# Substitutions in an antibody Fv against a Nocardia dehydratase

The target is a putative pterin-4-alpha-carbinolamine dehydratase from Nocardia, possibly a single domain of it: MPMNIRAVLGVDYDTGIEMVGEIGKVAIELEHRPDIDIRWTGLRIPMTTHTAGDVITELDFLLIDRIDEIARSHGAR

The starting antibody Fv has these heavy and light variable domains: VH: QVQLVQSGAEVKKPGSSVKVSCKASGGDIRTNKLSWVRQAPGQGLEWMGSILPLIGKLNYAQKFQGRVTITADESTSTAYMELSSLRSEDTAVYYCARTDLFRIDHWGQGTLVTVSS VL: DIQMTQSPSSVSASVGDRVTITCRASQGINNELNWYQQKPGKAPKLLIYAARRLHSGVPSRFSGSGSGTDFTLTISSLQPEDFATYYCQQSAKGNTFGQGTKVEIK

Computed backbone of the complex, before any changes:
Amino acid sequence: MPMNIRAVLGVDYDTGIEMVGEIGKVAIELEHRPDIDIRWTGLRIPMTTHTAGDVITELDFLLIDRIDEIARSHGAR
Amino acid sequence: QVQLVQSGAEVKKPGSSVKVSCKASGGDIRTNKLSWVRQAPGQGLEWMGSILPLIGKLNYAQKFQGRVTITADESTSTAYMELSSLRSEDTAVYYCARTDLFRIDHWGQGTLVTVSS
Amino acid sequence: DIQMTQSPSSVSASVGDRVTITCRASQGINNELNWYQQKPGKAPKLLIYAARRLHSGVPSRFSGSGSGTDFTLTISSLQPEDFATYYCQQSAKGNTFGQGTKVEIK
Repeated sequence: MPMNIRAVLGVDYDTGIEMVGEIGKVAIELEHRPDIDIRWTGLRIPMTTHTAGDVITELDFLLIDRIDEIARSHGAR
Repeated sequence: QVQLVQSGAEVKKPGSSVKVSCKASGGDIRTNKLSWVRQAPGQGLEWMGSILPLIGKLNYAQKFQGRVTITADESTSTAYMELSSLRSEDTAVYYCARTDLFRIDHWGQGTLVTVSS
Repeated sequence: DIQMTQSPSSVSASVGDRVTITCRASQGINNELNWYQQKPGKAPKLLIYAARRLHSGVPSRFSGSGSGTDFTLTISSLQPEDFATYYCQQSAKGNTFGQGTKVEIK
């Protein structure tokens, strides 16, 4: 059960597929792999937000930051 | 705003080692992949390897596997590349380079390493 | 390893010319292709990423296109500051640079 969800809105499906590829590459690079759910209305990326101050928590925040940067580069919100 | 400042030029004999440093100014190196790229005089760019310090993830180009060691010291925001068993063909400018997402957007100024007998 | 082959090795051009540089990957890399500019004695600078996206602060006369294995960098109207060497770089599997294309004044 996800503790957080990053929702990406304002992109068409084709752009969303490109973003899934980019998010996937970041996840592989970080060795920190979320589920990714793409719908016609946007993306949903569930995250865990459990242990504060450990490497896993920091990886969640870093992944969210990278997803935000990817979204901005595609004009998404 | 992040600047990468490398150690100075070095002259080395064949068979020795060199260790080049790369300090991040105005930021840290912990959460971005940092790569080492070299360029022999009059030649193209050659990727050597990378580190993601947060998780200690290392990747080395096959050509340099066994001769190159990349490390990072997060407390000083400094990365290091050590190349052993130097040969004359290792004469090059060595760059450190920081990756943001899928591209290198920051480069150090380069460090000339000259290997001659 | 994915090999990257650039052509031409050099091009002689005048200010105002349209310059086209190509880069071919030995296997498919989707859009994971970047372009860099390097002037003598300087570190490279990022121009284009993800095959076609312009890096911040790069003039709009630079453009990139292609996907899969064949990629192109175009300078629509060459300026004096564009005389440099250009490198493509794949980021799909490891990292590999093309051998470079030198753009010289005619």

The site is mostly helical and rich in glutamate. One stretch of the target presents Glu18, Glu22, Lys25 and Glu29, followed by Glu31 in a loop, and another presents Glu58, Arg66 and Glu69. Among these charges lie the hydrophobic Val26, Leu30, Leu59, Leu62 and Ile70.

Residues are numbered sequentially along each chain, and antibody residues are labelled heavy or light. All structures and binding changes here are computed, with none measured in the lab. Each round is compared with the working design, the best one so far.

## Round 1: heavy T31Y/N32H, light A92H

Heavy T31Y/N32H with light A92H is predicted to improve binding. In CDR-H1, heavy Thr31 rests against target Leu62 and makes a backbone hydrogen bond to Arg66. Tyrosine keeps both contacts, and its longer side chain also lies against target Glu58 and hydrogen bonds to it.

Heavy position 32 and light position 92 only graze the target before and after, and heavy Leu52 loses contact with target Leu30. The tyrosine is the likeliest contributor, though it is not tested alone. All three substitutions enter the working design.

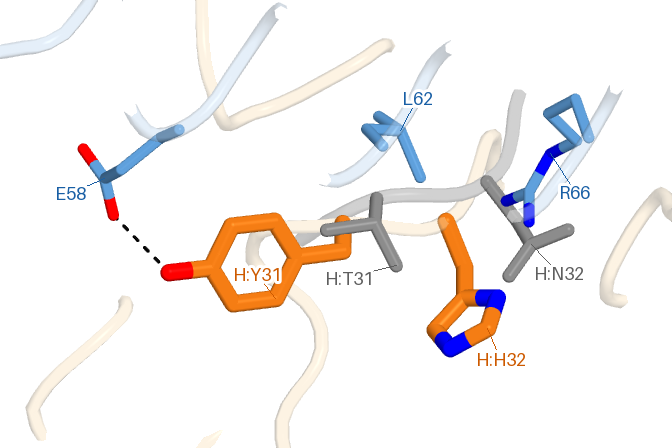
Heavy T31Y/N32H beside target Glu58, Leu62 and Arg66, with old side chains gray, new ones orange and target residues blue. In every panel, a dashed line is a polar contact in that particular model; some don't hold up in repeat predictions, and the text doesn't count them.

## Round 2: heavy Y31N/L54F/D100N

With heavy Y31N/L54F/D100N, computed binding goes down sharply. The variant cannot be placed reliably on the target, so only the old contacts offer clues. Asparagine removes the ring of heavy Tyr31, and phenylalanine adds bulk where heavy Leu54, in CDR-H2, meets target Glu58 and Leu59. Either could outweigh any benefit of neutralizing heavy Asp100 near target Glu69.

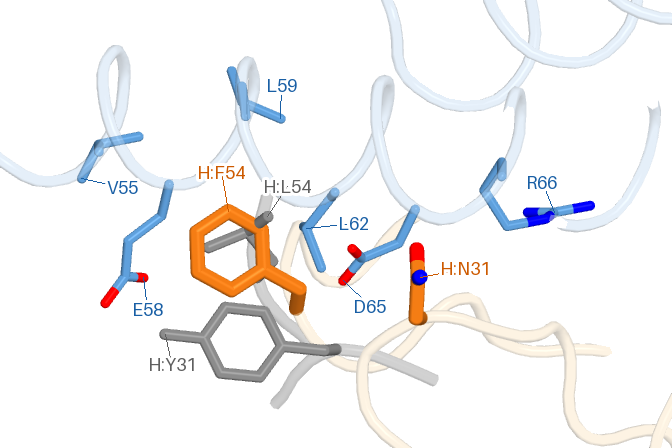
Heavy Y31N/L54F near target Glu58, Leu59, Leu62 and Arg66.

## Round 3: heavy L54D/I55V/K57Q, light R53P

Heavy L54D/I55V/K57Q with light R53P is predicted to be strongly deleterious, leaving the binding mode uncertain. Heavy Asp54 would put a negative charge beside target Glu58. Valine shortens heavy Ile55, which touches target Leu30, Glu31 and Leu59, while glutamine cannot keep the salt bridge from heavy Lys57 to target Glu31. In CDR-L2, proline removes the side chain with which light Arg53 reaches target Ser73 and His74.

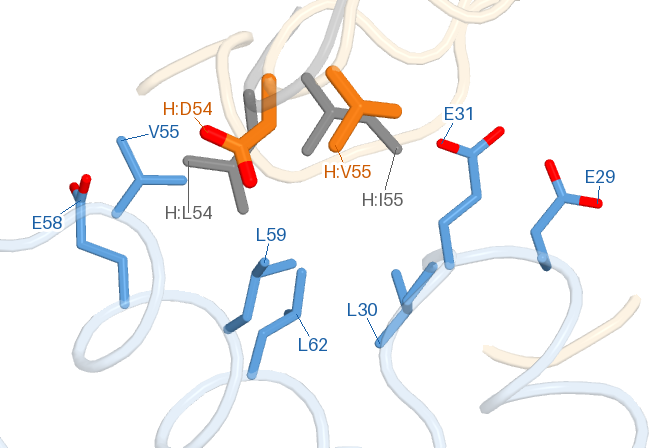
Heavy L54D/I55V laid onto the earlier design's pose, near target Leu30, Glu31, Glu58 and Leu59.

## Round 4: heavy L101F, light Y49Q/R52D

The modelled interface deteriorates with heavy L101F and light Y49Q/R52D. In CDR-H3, heavy Leu101 lies against target Arg66, Glu69 and Ile70. Phenylalanine keeps Arg66 but shifts toward Val26, Glu29 and Leu30, leaving heavy Phe102 to pick up Ile70.

Light Asp52 gives up the arginine's salt bridge to target Glu18, and light Gln49, in the framework, loses a marginal contact with target Ser73. The shifted ring or the charge reversal could explain the decline.

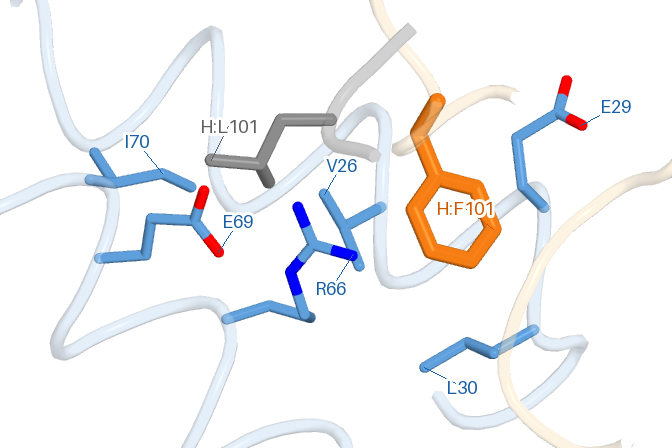
Heavy L101F among target Val26, Glu29, Leu30, Arg66, Glu69 and Ile70.

## Round 5: heavy R30E/Y31F/L101F, light R53S

Heavy R30E/Y31F/L101F with light R53S is predicted to impair binding severely, and no dependable complex emerges. Two substitutions bear on target Glu58: heavy Glu30 replaces a salt bridge with a like charge, and heavy Phe31 lacks tyrosine's hydrogen-bonding hydroxyl. Heavy position 101 is also enlarged, and light Ser53 is probably too short for the arginine's contacts.

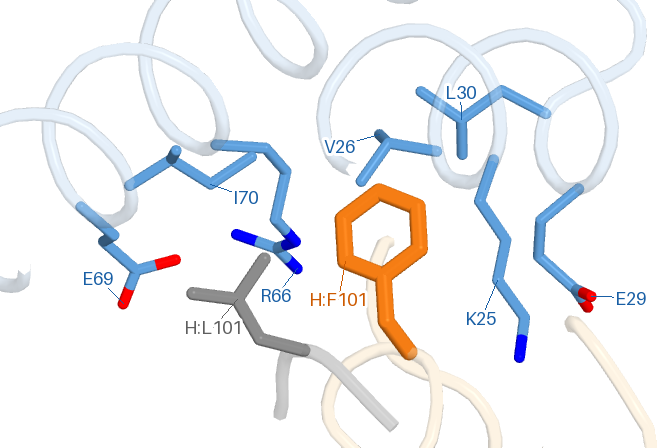
Heavy L101F superimposed on the earlier design's pose, near target Val26, Arg66, Glu69 and Ile70.

## Round 6: heavy K33T/K57R/F102Q, light R53T

Computed binding falls steeply for heavy K33T/K57R/F102Q with light R53T, and the docking becomes uncertain. Heavy Phe102 covers target Lys25, Val26 and Glu29, a surface that polar glutamine probably fits less well. The threonines remove the salt bridge from heavy Lys33 to target Glu29 and the long reach of light Arg53. Heavy Arg57 keeps its charge but changes shape. These effects cannot be separated.

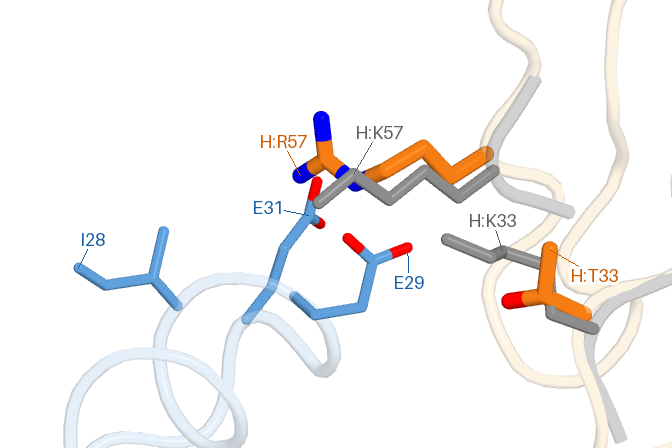
Heavy K33T/K57R laid onto the earlier design's pose, beside target Ile28, Glu29 and Glu31.

## Round 7: heavy L101F, light N31D/Y49L/R52K

Heavy L101F with light N31D/Y49L/R52K is predicted to be highly deleterious, with no trustworthy placement. Light Asp31, in CDR-L1, brings negative charge near target Glu18, just as that glutamate's partner, light Arg52, becomes lysine. Repulsion is plausible, as is a poor fit of heavy Phe101. Light Leu49 replaces a residue with little target contact.

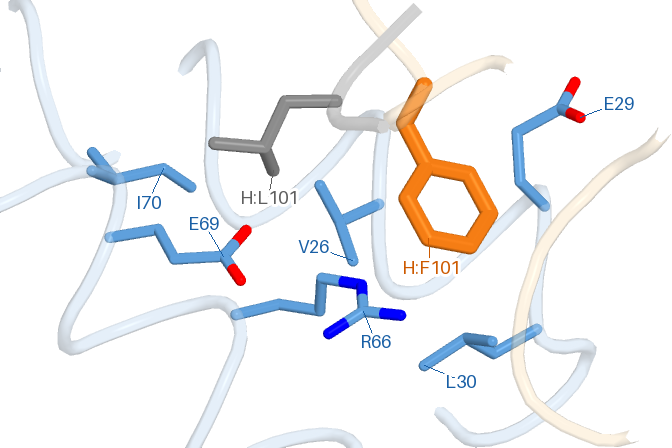
Heavy L101F with target Val26, Leu30, Arg66, Glu69 and Ile70.

## Round 8: heavy L54N/L101H, light R53L

For heavy L54N/L101H with light R53L, the modelled interface deteriorates greatly and its geometry is unresolved. Two heavy-chain leucines that touch target Leu59 and Ile70 become polar, while light position 53 loses its hydrogen-bonding side chain. Each substitution appears to mismatch the local chemistry.

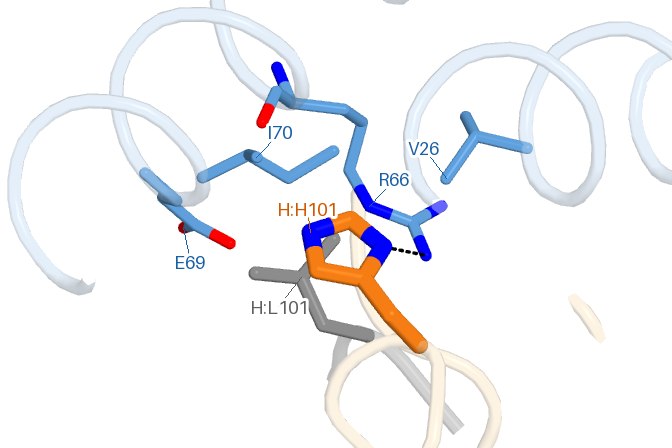
Heavy L101H near target Val26, Arg66, Glu69 and Ile70.

## Round 9: light N31T/E32K/R52W/S91F

Light N31T/E32K/R52W/S91F sends computed binding far down, without a credible bound arrangement. Light Glu32 forms a salt bridge with target Lys25, so a lysine there would face a like charge. Light Phe91 may crowd the spot where the serine's backbone bonds to that same target lysine. Light Trp52 cannot make the salt bridge to target Glu18, while light Thr31 alters only a marginal contact.

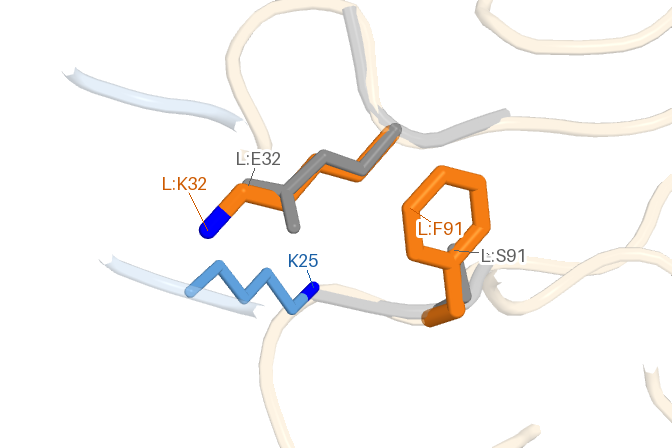
Light E32K/S91F superimposed on the earlier design's pose, beside target Lys25.

## Round 10: heavy L54F

Heavy L54F alone is predicted to impair binding severely. With no reliable complex to inspect, the cause is an inference: the space that leucine occupies against target Glu58 and Leu59 seems unsuited to a broad, rigid ring. This substitution could by itself account for round 2.

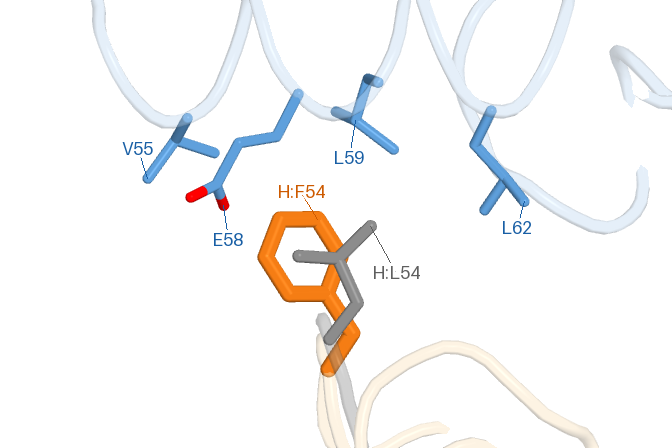
Heavy L54F near target Val55, Glu58, Leu59 and Leu62.

## Round 11: heavy D100H

Heavy D100H is predicted to be beneficial. The aspartate sits close to target Glu69, negative against negative. Histidine instead hydrogen bonds to Glu69 and lies against both it and Arg66, and heavy Arg103 gains a salt bridge to Glu69. Replacing repulsion with complementary contacts probably explains the gain.

There are costs: heavy Leu101 leaves target Ile70, light Arg52 loses its salt bridge to Glu18, and light Arg53 trades a hydrogen bond to His74 for closer contact with Ser73. Heavy His100 joins the working design.

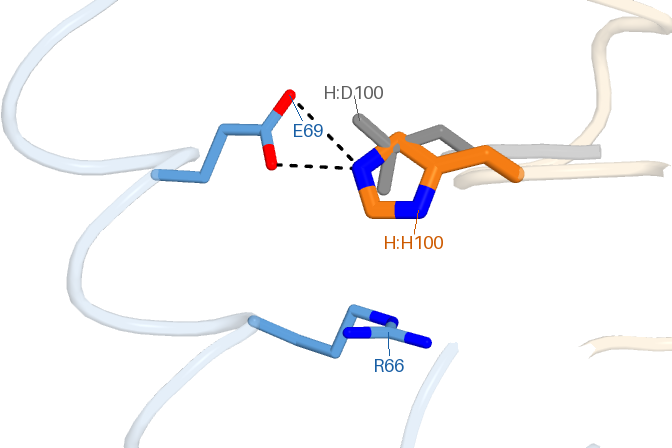
Heavy D100H beside target Arg66 and Glu69.

## Round 12: heavy L54I, light N31K/E32W

Computed binding goes up with heavy L54I and light N31K/E32W. Heavy Ile54, the same size as leucine but branched differently, keeps target Glu58 and Leu59 and adds Leu62. Light Lys31 turns a glancing contact into salt bridges with target Glu18 and Glu22.

Light Trp32 gives up the salt bridge to target Lys25 but spreads across Glu22 and Lys25, whose aliphatic stems can support a ring. Heavy Leu101 also regains target Ile70. The individual contributions are unknown, and all three substitutions are carried forward.

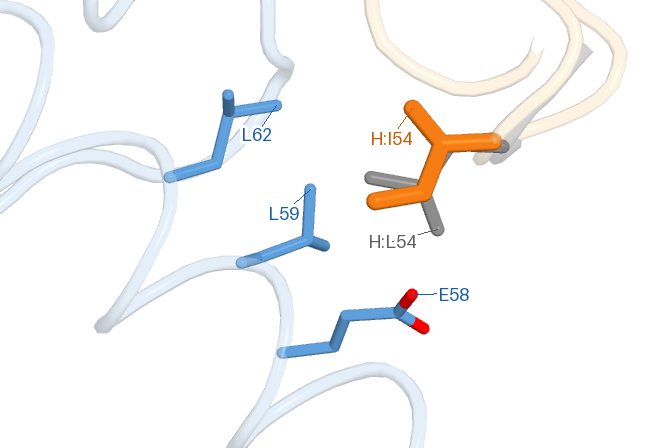
Heavy L54I against target Glu58, Leu59 and Leu62.

## Round 13: heavy I54L/I55R/F102Y, light S91T

The modelled interface deteriorates sharply with heavy I54L/I55R/F102Y and light S91T. Heavy Leu54 loses target Leu62. Heavy Arg55 swaps nonpolar contact with target Leu30 for hydrogen bonds to the backbone of Leu30 and Glu31, and heavy Lys33 and Lys57 lose their bonds to target Glu29.

Heavy Tyr102 gains a hydrogen bond to target Glu22, and light Thr91 keeps the backbone bond to Lys25. Disturbed CDR-H2 packing may contribute, but the contacts do not fully explain so large a drop.

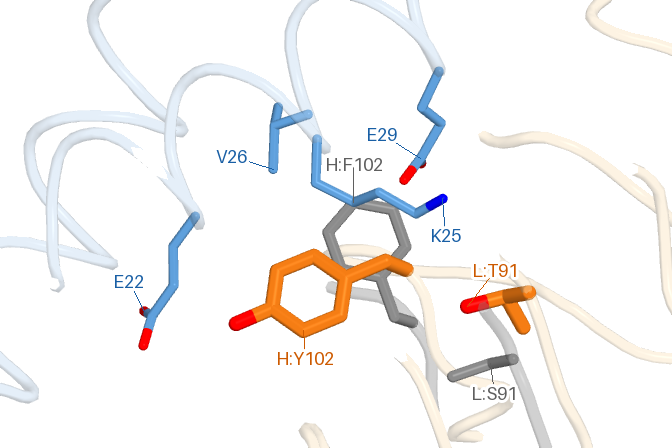
Heavy F102Y and light S91T near target Glu22, Lys25, Val26 and Glu29.

## Round 14: heavy D28T/K33P/L34I/T99D

Heavy D28T/K33P/L34I/T99D is predicted to improve binding. Heavy Pro33 replaces a salt bridge to target Glu29 with simple packing, and heavy Leu52 now touches Glu29 too. Heavy Lys57 recovers a hydrogen bond to the backbone of target Ile28, lost in round 12.

Heavy positions 28 and 34 make no lasting target contact, and heavy Asp99 introduces a like charge near target Glu29. The contacts therefore explain little, although proline might favorably stiffen CDR-H1. The working design takes all four substitutions.

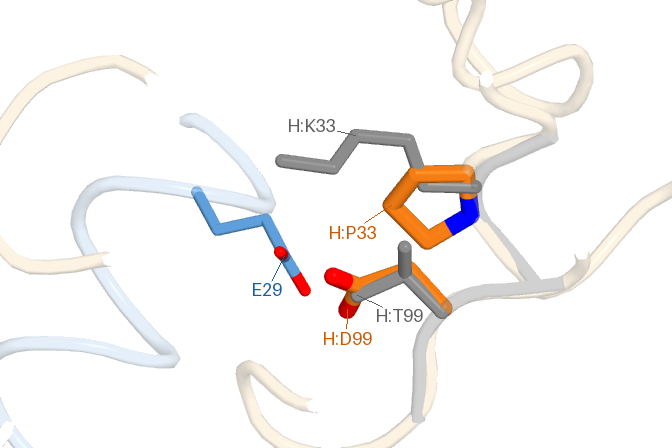
Heavy K33P/T99D beside target Glu29.

## Round 15: heavy R30P/F102Y, light W32Y

Heavy R30P/F102Y with light W32Y is predicted to be deleterious. Heavy Pro30 loses the salt bridge to target Glu58, and the smaller light Tyr32 keeps Lys25 but no longer covers Glu22. Heavy Pro33 and Leu101 also lose target Glu29 and Ile70, respectively. Heavy Tyr102 retains its packing and adds a hydrogen bond to the backbone of target Lys25, apparently too little to compensate.

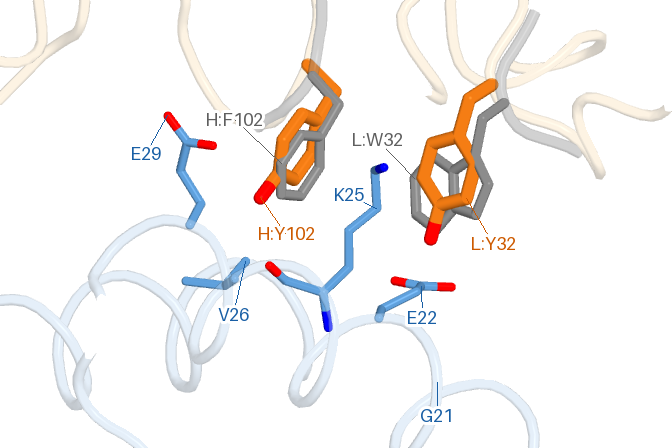
Heavy F102Y and light W32Y near target Glu22, Lys25, Val26 and Glu29.

## Round 16: heavy H100Q, light W32E/R53Q

With heavy H100Q and light W32E/R53Q, computed binding goes down. Heavy Gln100 still hydrogen bonds to target Glu69 but loses Arg66, and light Gln53 no longer holds target Ser73. Light Glu32 restores the salt bridge to target Lys25, yet both it and light Lys31 lose Glu22. The recovered charge pair seems not to offset these losses.

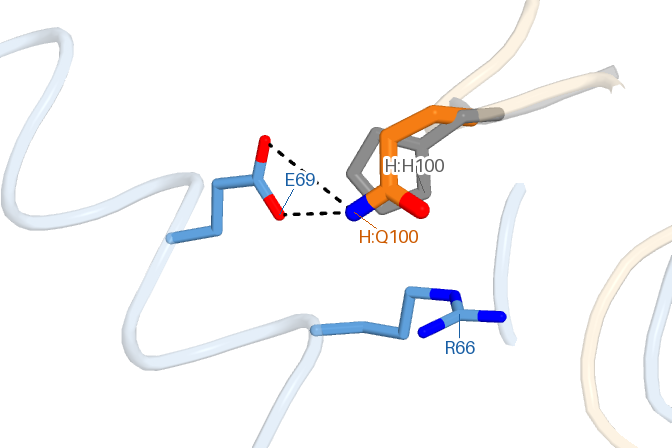
Heavy H100Q beside target Arg66 and Glu69.

## What the predictions favor

The best design is the one from round 14, carrying heavy D28T/T31Y/N32H/K33P/L34I/L54I/T99D/D100H and light N31K/E32W/A92H. Its interface is modelled with confidence, and its predicted binding is far better than the starting antibody's.

Its sequences are: VH: QVQLVQSGAEVKKPGSSVKVSCKASGGTIRYHPISWVRQAPGQGLEWMGSILPIIGKLNYAQKFQGRVTITADESTSTAYMELSSLRSEDTAVYYCARDHLFRIDHWGQGTLVTVSS VL: DIQMTQSPSSVSASVGDRVTITCRASQGINKWLNWYQQKPGKAPKLLIYAARRLHSGVPSRFSGSGSGTDFTLTISSLQPEDFATYYCQQSHKGNTFGQGTKVEIK

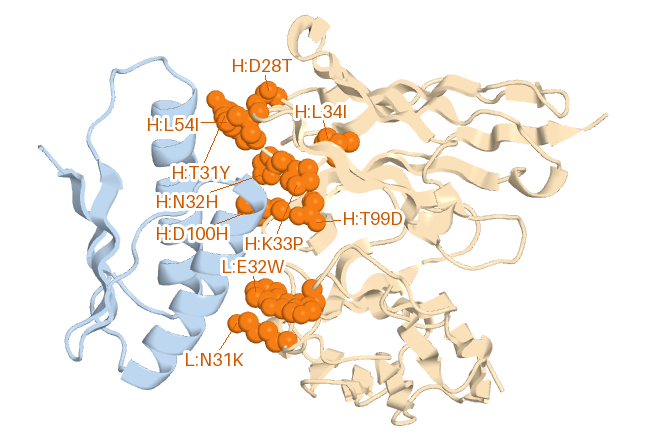
The final complex, with the target pale blue, the antibody pale orange and side chains that differ from the start as orange spheres.

The predictions favor positive side chains facing the target's glutamates: heavy Arg30 at Glu58, heavy Lys57 at Glu31, heavy Arg103 at Glu69 and light Lys31 at Glu18 and Glu22. Light Arg53 supplies a long hydrogen-bond donor near target Ser73, though it is never replaced on its own. Not every charge needs a partner, since the best design does without salt bridges to target Lys25 and Glu29.

Aliphatic side chains at heavy positions 52, 54, 55 and 101 suit the surface formed by target Leu30, Leu59, Leu62 and Ile70. Rings are favored where they can lie across long target side chains: heavy Tyr31 at Glu58 and Leu62, heavy His100 at Arg66 and Glu69, heavy Phe102 at Lys25, Val26 and Glu29, and light Trp32 at Glu22 and Lys25.

The clearest things to avoid, each isolated by a single substitution, are phenylalanine at heavy 54 and aspartate at heavy 100. With less certainty, the predictions also disfavor rings at heavy 101, polar residues at heavy 54 and 55, and negative charges facing target Glu18 or Glu58.